The surface this binder covered was a patch of helices and neighbouring strands on a type II toxin-antitoxin system toxin of the RelE/ParE family, from the Patescibacteria group. It mixed hydrophobic side chains with charged ones, mostly positive. The binder was a nanobody, with three binding loops called CDR1, CDR2 and CDR3. Every structure and every verdict on binding here came from computation, and none from experiment.

The target sequence was: MVYKFVLTKQAATDLRSLEKETVKRILKKLIWFEKQSEPLHYAKRLREPAAGDVRFRIGDYRAIALINHKQKRIEIVQIGHRREIYL

The starting nanobody was: QVKLEESGGGLVQAGGSLRLSCAASGRTFYILVMGWFRQTPGKERELVAAINSLIDETHYADSVKGRFTISRDNAKSTVYLQMNSLKPEDTAVYYCAAPTLSSSDLYWGPGTQVTVSS

Here is the predicted structure of the unmutated complex.
Amino acid sequence: MVYKFVLTKQAATDLRSLEKETVKRILKKLIWFEKQSEPLHYAKRLREPAAGDVRFRIGDYRAIALINHKQKRIEIVQIGHRREIYL
Amino acid sequence: QVKLEESGGGLVQAGGSLRLSCAASGRTFYILVMGWFRQTPGKERELVAAINSLIDETHYADSVKGRFTISRDNAKSTVYLQMNSLKPEDTAVYYCAAPTLSSSDLYWGPGTQVTVSS
């Protein structure tokens, strides 16, 4: 099964607040996760009240995602520095 | 579900200009990359131009460099193709496309005809 990654408007807004080279690095890593046979192997499941189902680690940054099993999509809802992301 | 709709096509004399628009609707996610393809009868669709609006990177086919300009209005989720110095060889159906994060899935519009007469 191949999951496709998409960005929400909030995730895009989060990225706009970062330097361009940081944005490029984050996008490149998200594409790398997407191309793996099991992208969710690289994700940690979230258990607290949270903005999403899982998180991905990208250096000092975290991407919070919802899993849309029906549409086979991983929806990135929030991106932030590890010190600013709860859970 | 994403719906893309092109507009702005038509008939123009060589050397003229047209501006194509593509509006995205019905979506719940951000479209990072939008692009234009074109197709003549009996040939494959070819990439014309693409824009990644988060990092301000654009790409153009060699055949249109210097003549076509792609731009995006992020507030309206609309992409534009300004086509200047049009040639008869630019005659084609122009399609707007929006890949997901990678280029493996594309959403397509129905296309708009551009006809350049000599």
């Amino acid at each position: 099964m191949v999951y496709k990654f998409v960005l929400t408007k909030q995730a895009a807004t989060d990225l706009r607040s970062l330097e361009k080279e940081t944005v490029k690095r984050i996008l490149k890593k998200l594409i790398w996760f997407e191309k793996q046979s099991e992208p969710l192997h690289y994700a940690k499941r979230l258990r607290e009240p949270a903005a999403g189902d899982v998180r991905f680690r990208i250096g000092d940054y975290r991407a919070i995602a919802l899993i849309n099993h029906k549409q086979k999509r991983i929806e990135i809802v929030q991106i932030g520095h590890r010190r600013e992301i709860y859970l | 579900q994403v719906k893309l709709e092109e507009s702005g096509g038509g008939l123009v004399q060589a050397g003229g200009s047209l501006r194509l628009s593509c509006a995205a609707s019905g979506r719940t996610f951000y479209i990072l990359v939008m692009g234009w393809f074109r197709q003549t009868p009996g040939k494959e669709r070819e990439l014309v131009a693409a824009i990644n609006s988060l990092i301000d990177e654009t790409h153009y086919a060699d055949s249109v460099k210097g003549r076509f300009t792609i731009s995006r209005d992020n507030a309206k989720s609309t992409v534009y193709l300004q086509m200047n110095s049009l040639k008869p060889e630019d005659t084609a159906v122009y399609y707007c496309a929006a890949p997901t994060l990678s280029s493996s899935d594309l959403y397509w519009g129905p296309g708009t005809q551009v006809t350049v007469s000599s």

Numbering ran sequentially along each chain, without an antibody scheme, and all substitutions were in the nanobody. The starting design could not be placed on the target with confidence.

Round one changed L to S at position 54 in CDR2 and S to R at position 102 in CDR3, and the pair ranked lower than the start. One change removed hydrophobic surface and the other added positive charge, but with no reliable pose, neither could be singled out.

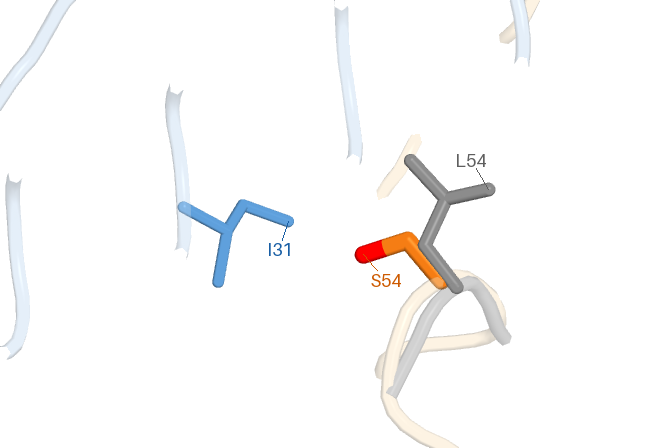
L to S at position 54 near target I31, with the old binder laid onto the new pose, the old side chain gray, the new one orange and target residues blue. Here and below, any dashes link polar atoms that lie close in one sampled model; the description keeps to bonds found in a majority of the models.

Round two tried L to T at position 54 alone, which also ranked lower. The placement stayed uncertain, though two setbacks with small polar residues suggested that this position preferred something larger and hydrophobic.

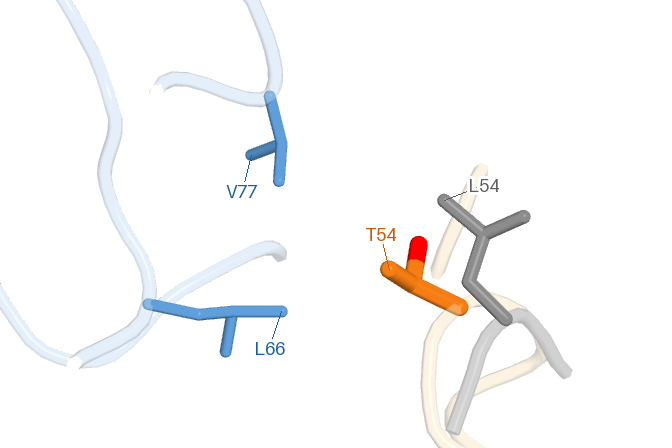
L to T at position 54 with target L66 and V77, the old binder laid onto the new pose.

In round three, S to L at position 53 in CDR2 lowered the ranking. A greasy side chain replaced a small hydroxyl-bearing one, and no dependable contacts emerged to explain the result.

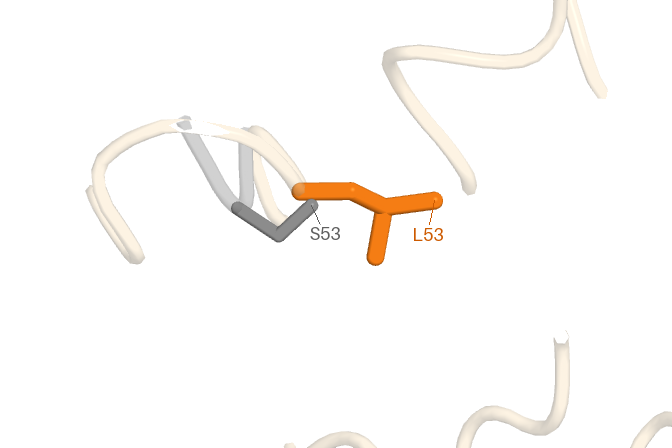
S to L at position 53, the old binder laid onto the new pose, with no target residue close enough to draw.

Round four, T to L at position 100 in CDR3, ranked about level with the start. The leucine brushed the target's F5 and V6, suitable hydrophobic partners, but the touch was light and the substitution was not kept.

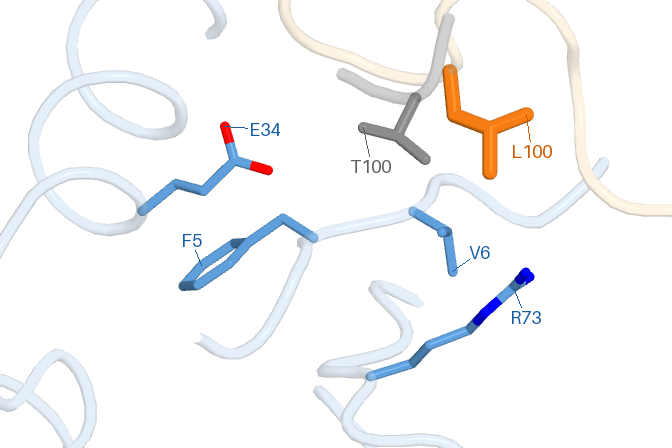
T to L at position 100 with target F5, V6, E34 and R73.

With V to I at position 33 in CDR1, round five ranked lower. The side chain grew by just one carbon, and without a settled pose the cause remained unclear.

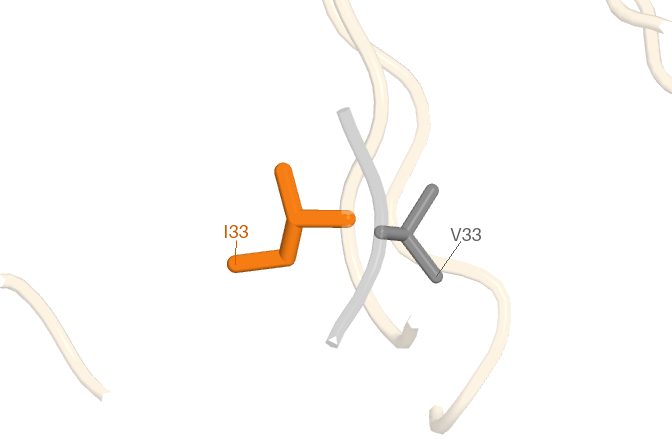
V to I at position 33, with no target residue close enough to draw.

Round six combined E to D at position 57 in CDR2 with T to R at position 100, and ranked lower. Shortening an acid and adding a base might both suit a positive surface poorly, but no trustworthy pose tested that idea.

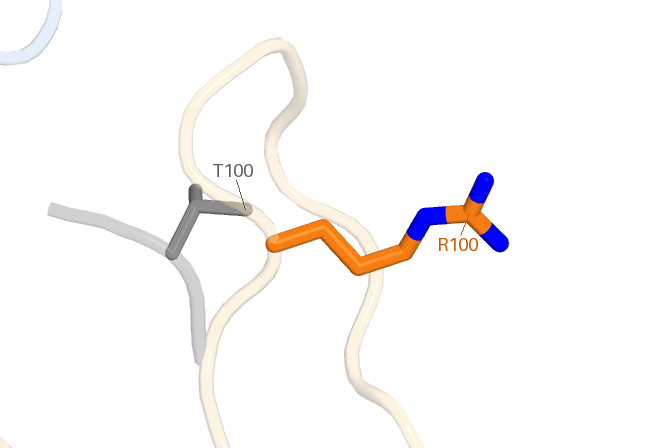
T to R at position 100, the old binder laid onto the new pose, with no target residue close enough to draw.

D to L at position 105 in CDR3 left the ranking essentially unchanged in round seven. Trading the acid for a hydrophobic residue did nothing to settle the binder's placement.

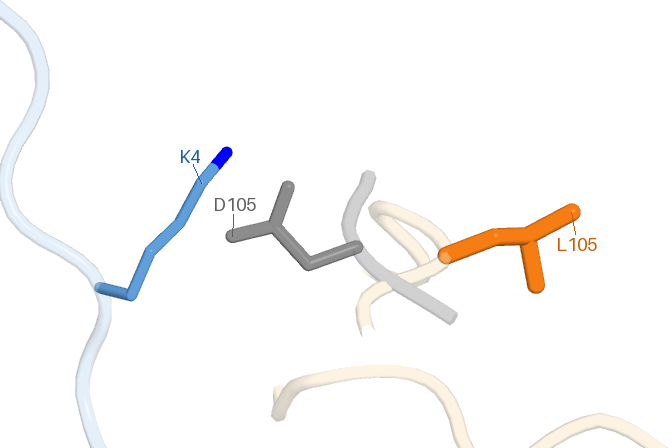
D to L at position 105 with target K4.

Round eight made L to K at position 101 in CDR3, and the design ranked lower. Lysine put a charge where a hydrophobic group had been, a plausible cost, although the pose was too uncertain to show it.

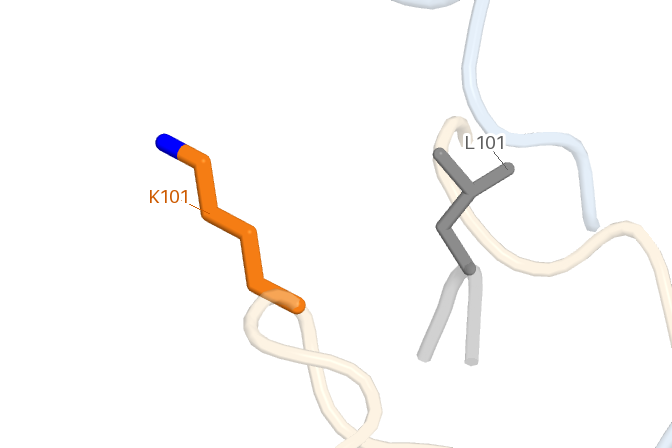
L to K at position 101, the old binder laid onto the new pose, with no target residue close enough to draw.

In round nine, Y to Q at position 30 in CDR1 ranked below the start. Glutamine kept the ability to hydrogen-bond but gave up the aromatic ring, and again there were no reliable contacts to compare.

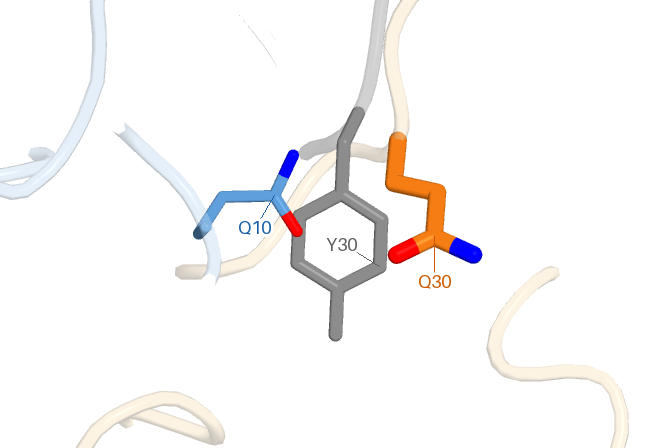
Y to Q at position 30 with target Q10, the old binder laid onto the new pose.

Round ten paired R to L at position 27 in CDR1 with S to L at position 53, and ranked lower. The pose remained unresolved. Leucine at 53 had already fared poorly alone, so this said little about position 27.

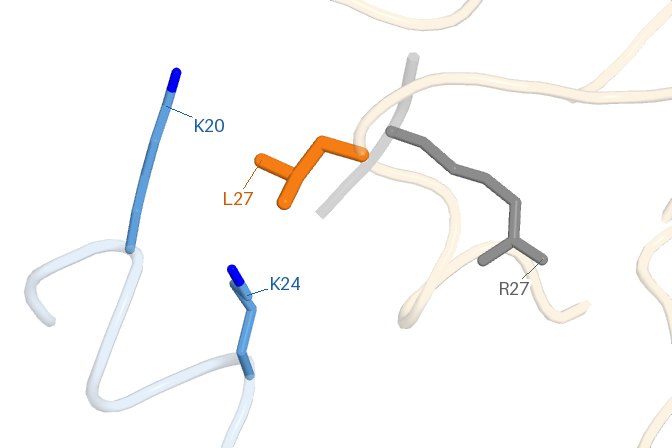
R to L at position 27 with target K20 and K24, the old binder laid onto the new pose.

Round eleven made S to E at position 53, which ranked higher and became the best design so far. The binder now had a confident pose, with E53 forming a salt bridge to the target's R16. An acid could pair with that arginine as leucine could not, which probably helped locate CDR2 on the helical surface.

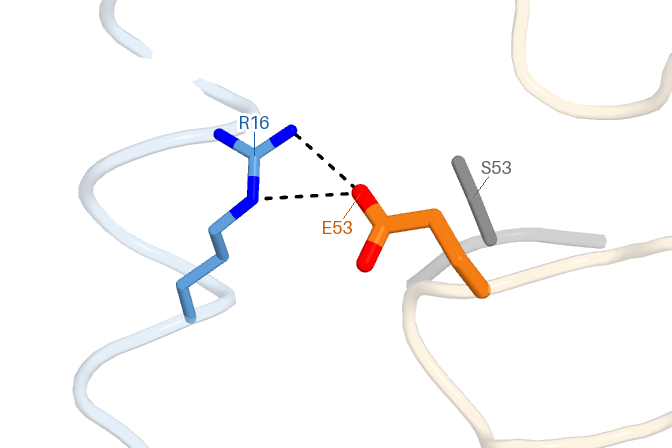
S to E at position 53 with target R16.

On that background, round twelve made R to I at position 27 and Y to H at position 30, and ranked lower. The binder's R27 had sat near the target's K9, a like charge, so removing it might have brought relief. But Y30 had lain against the target's L7 and A12, with a backbone-to-backbone hydrogen bond to L7, and the pose was now uncertain. Losing the tyrosine's packing would fit the glutamine result too, though this pair could not isolate it.

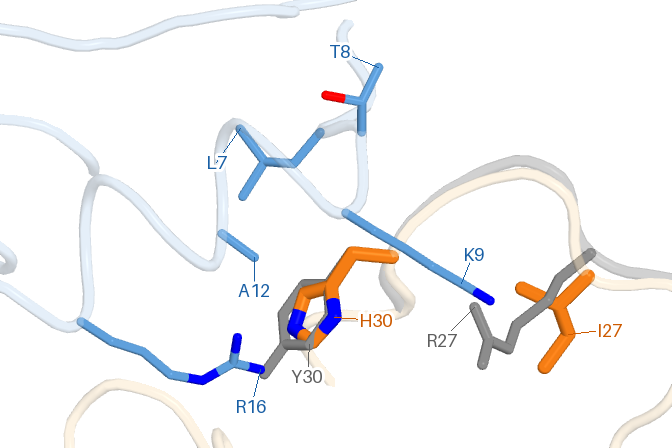
Y to H at position 30 and R to I at position 27, with target L7, T8, K9, A12 and R16.

Round thirteen, D to L at position 56 in CDR2 with L to I at position 101, ranked far lower. D56 had made a salt bridge to the target's K20, and L101 had nestled against the target's F5, L30 and I31. Removing the charge or moving the side-chain branch nearer the backbone could each have cost the design its defined pose.

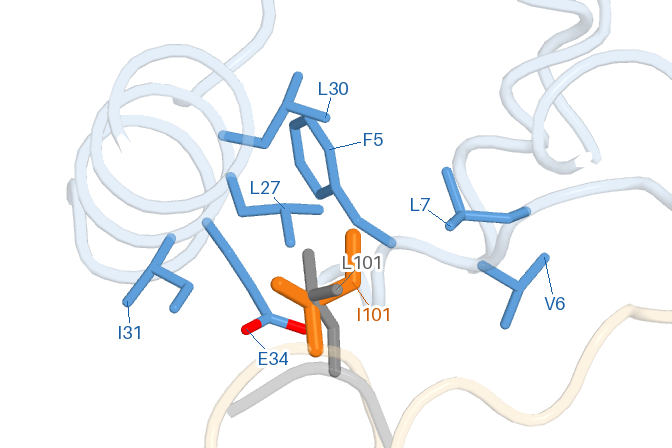
L to I at position 101 with target F5, V6, L7, L27, L30, I31 and E34.

I to L at position 55 in CDR2 and S to R at position 103 in CDR3 sent round fourteen far lower in the ranking. I55 had rested on the target's V23 and K24, while S103 had no lasting contact. Confidence in the pose vanished, perhaps through the altered shape, the added positive charge, or both.

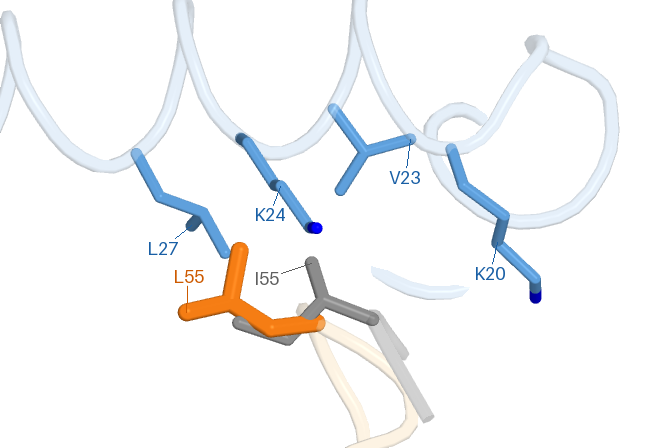
I to L at position 55 with target K20, V23, K24 and L27, the variant laid onto the earlier design's pose.

In round fifteen, Y to A at position 107 in CDR3 ranked far below the best design so far. The tyrosine had made no consistent contact with the target, yet the pose dissolved without it. Its ring may have supported the loop's own shape.

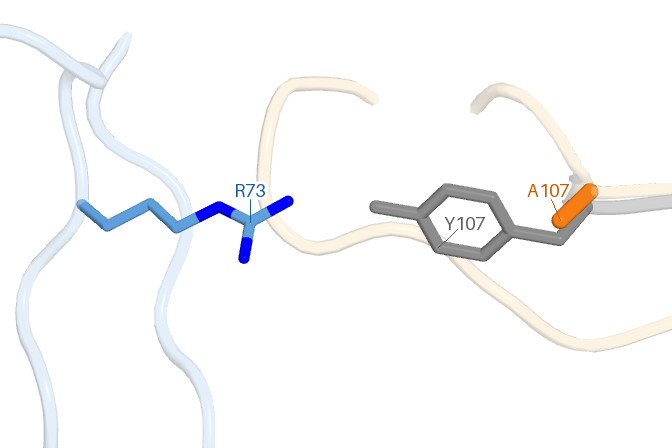
Y to A at position 107 with target R73, the variant laid onto the earlier design's pose.

Round sixteen tried S to P at position 103, and ranked far lower. The serine had no persistent target partner, so lost contacts did not explain why the placement became unreliable. Proline restricts the backbone, which may have been awkward in this version of CDR3.

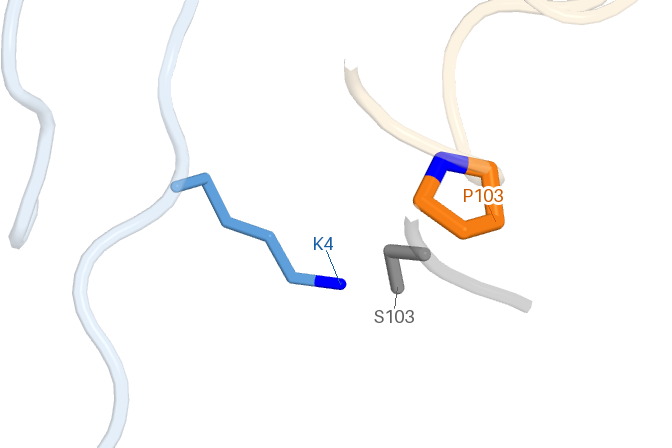
S to P at position 103 with target K4.

Round seventeen changed P to R at position 99 in CDR3, ranked far higher, and became the best design so far. Neither residue touched the target steadily, but contacts shifted elsewhere. The binder's Y30 gained a hydrogen bond to the target's R16, E53 exchanged its salt bridge with R16 for a backbone hydrogen bond, and L54 came to rest on the target's A12. The binder's L32 lost its contact with the target's L27. The benefit was probably indirect, perhaps from freeing the CDR3 backbone.

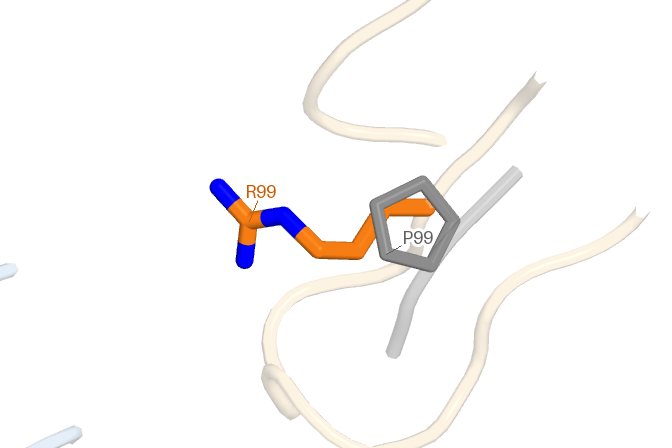
P to R at position 99, with no target residue close enough to draw.

With R99 in place, round eighteen returned to S to P at position 103, and ranked about the same as the best design so far. Serine had grazed the target's E34 and K35, whereas proline sat against its I31. The binder's F29 gained contact with the target's T8, and E53 recovered its salt bridge. In exchange, the hydrogen bonds from Y30 and E53 to R16 disappeared, as did the packing of L54 on the target's L27. The proline was not kept, but its tolerability evidently depended on position 99.

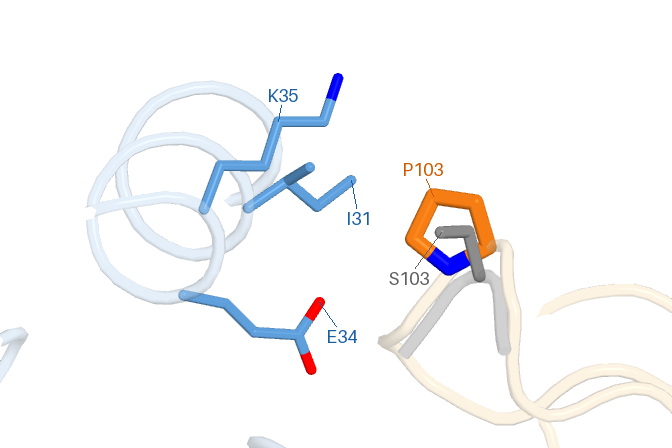
S to P at position 103 with target I31, E34 and K35.

Round nineteen combined T to L at position 100 with S to P at position 103, ranked higher, and was kept. Threonine had only skimmed the target's V6, but leucine packed against it, while P103 again met I31. The changes of round eighteen recurred, and the binder's L32 also regained the target's L27. Since proline alone had been neutral on this background, the leucine appeared to make the difference, probably through better hydrophobic contact. Whether it needed the proline beside it went untested.

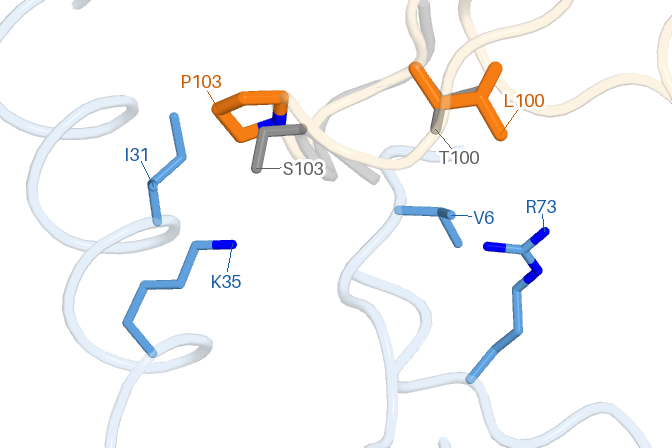
S to P at position 103 and T to L at position 100, with target V6, I31, K35 and R73.

That design was the best overall, ranking far higher than the start, with a confidently predicted interface. It carried S to E at position 53, P to R at position 99, T to L at position 100 and S to P at position 103.

Its sequence was: QVKLEESGGGLVQAGGSLRLSCAASGRTFYILVMGWFRQTPGKERELVAAINELIDETHYADSVKGRFTISRDNAKSTVYLQMNSLKPEDTAVYYCAARLLSPSDLYWGPGTQVTVSS

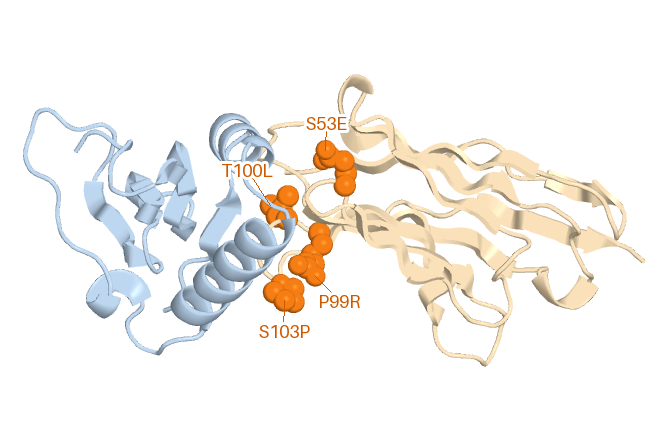
The whole final complex, with the target pale blue, the binder pale orange and side chains that differ from the start as orange spheres.

What the predictions favored was hydrophobic packing from all three loops, accompanied by acids facing the target's positive charges. In CDR1, aromatic F29 covered the target's V6, L7, T8 and E75, while Y30 lay on L7 and A12 and bonded to the L7 backbone. In CDR2, aliphatic L54 met the target's L15, R16 and V23, and I55 met V23 and K24. In CDR3, L100 covered the target's V6, L101 its F5, L7, L30 and I31, and P103 its I31.

The binder's acids E53, D56, E57 and D105 paired with the target's R16, K20, K24 and R73, respectively, though only the acid at 53 was shown to help by a single substitution. The binder's S102 and Y107 added hydrogen bonds to the target's E34 and R73.

The predictions argued against leucine at 53, polar replacements at 54 or 101, giving up tyrosine at 30 or 107, and enlarging V33. They also disfavored proline at 99, especially together with proline at 103. Arginine at 100, 102 or 103 appeared only in pairs that ranked lower, whereas at 99, without steady target contact, it was strongly favored.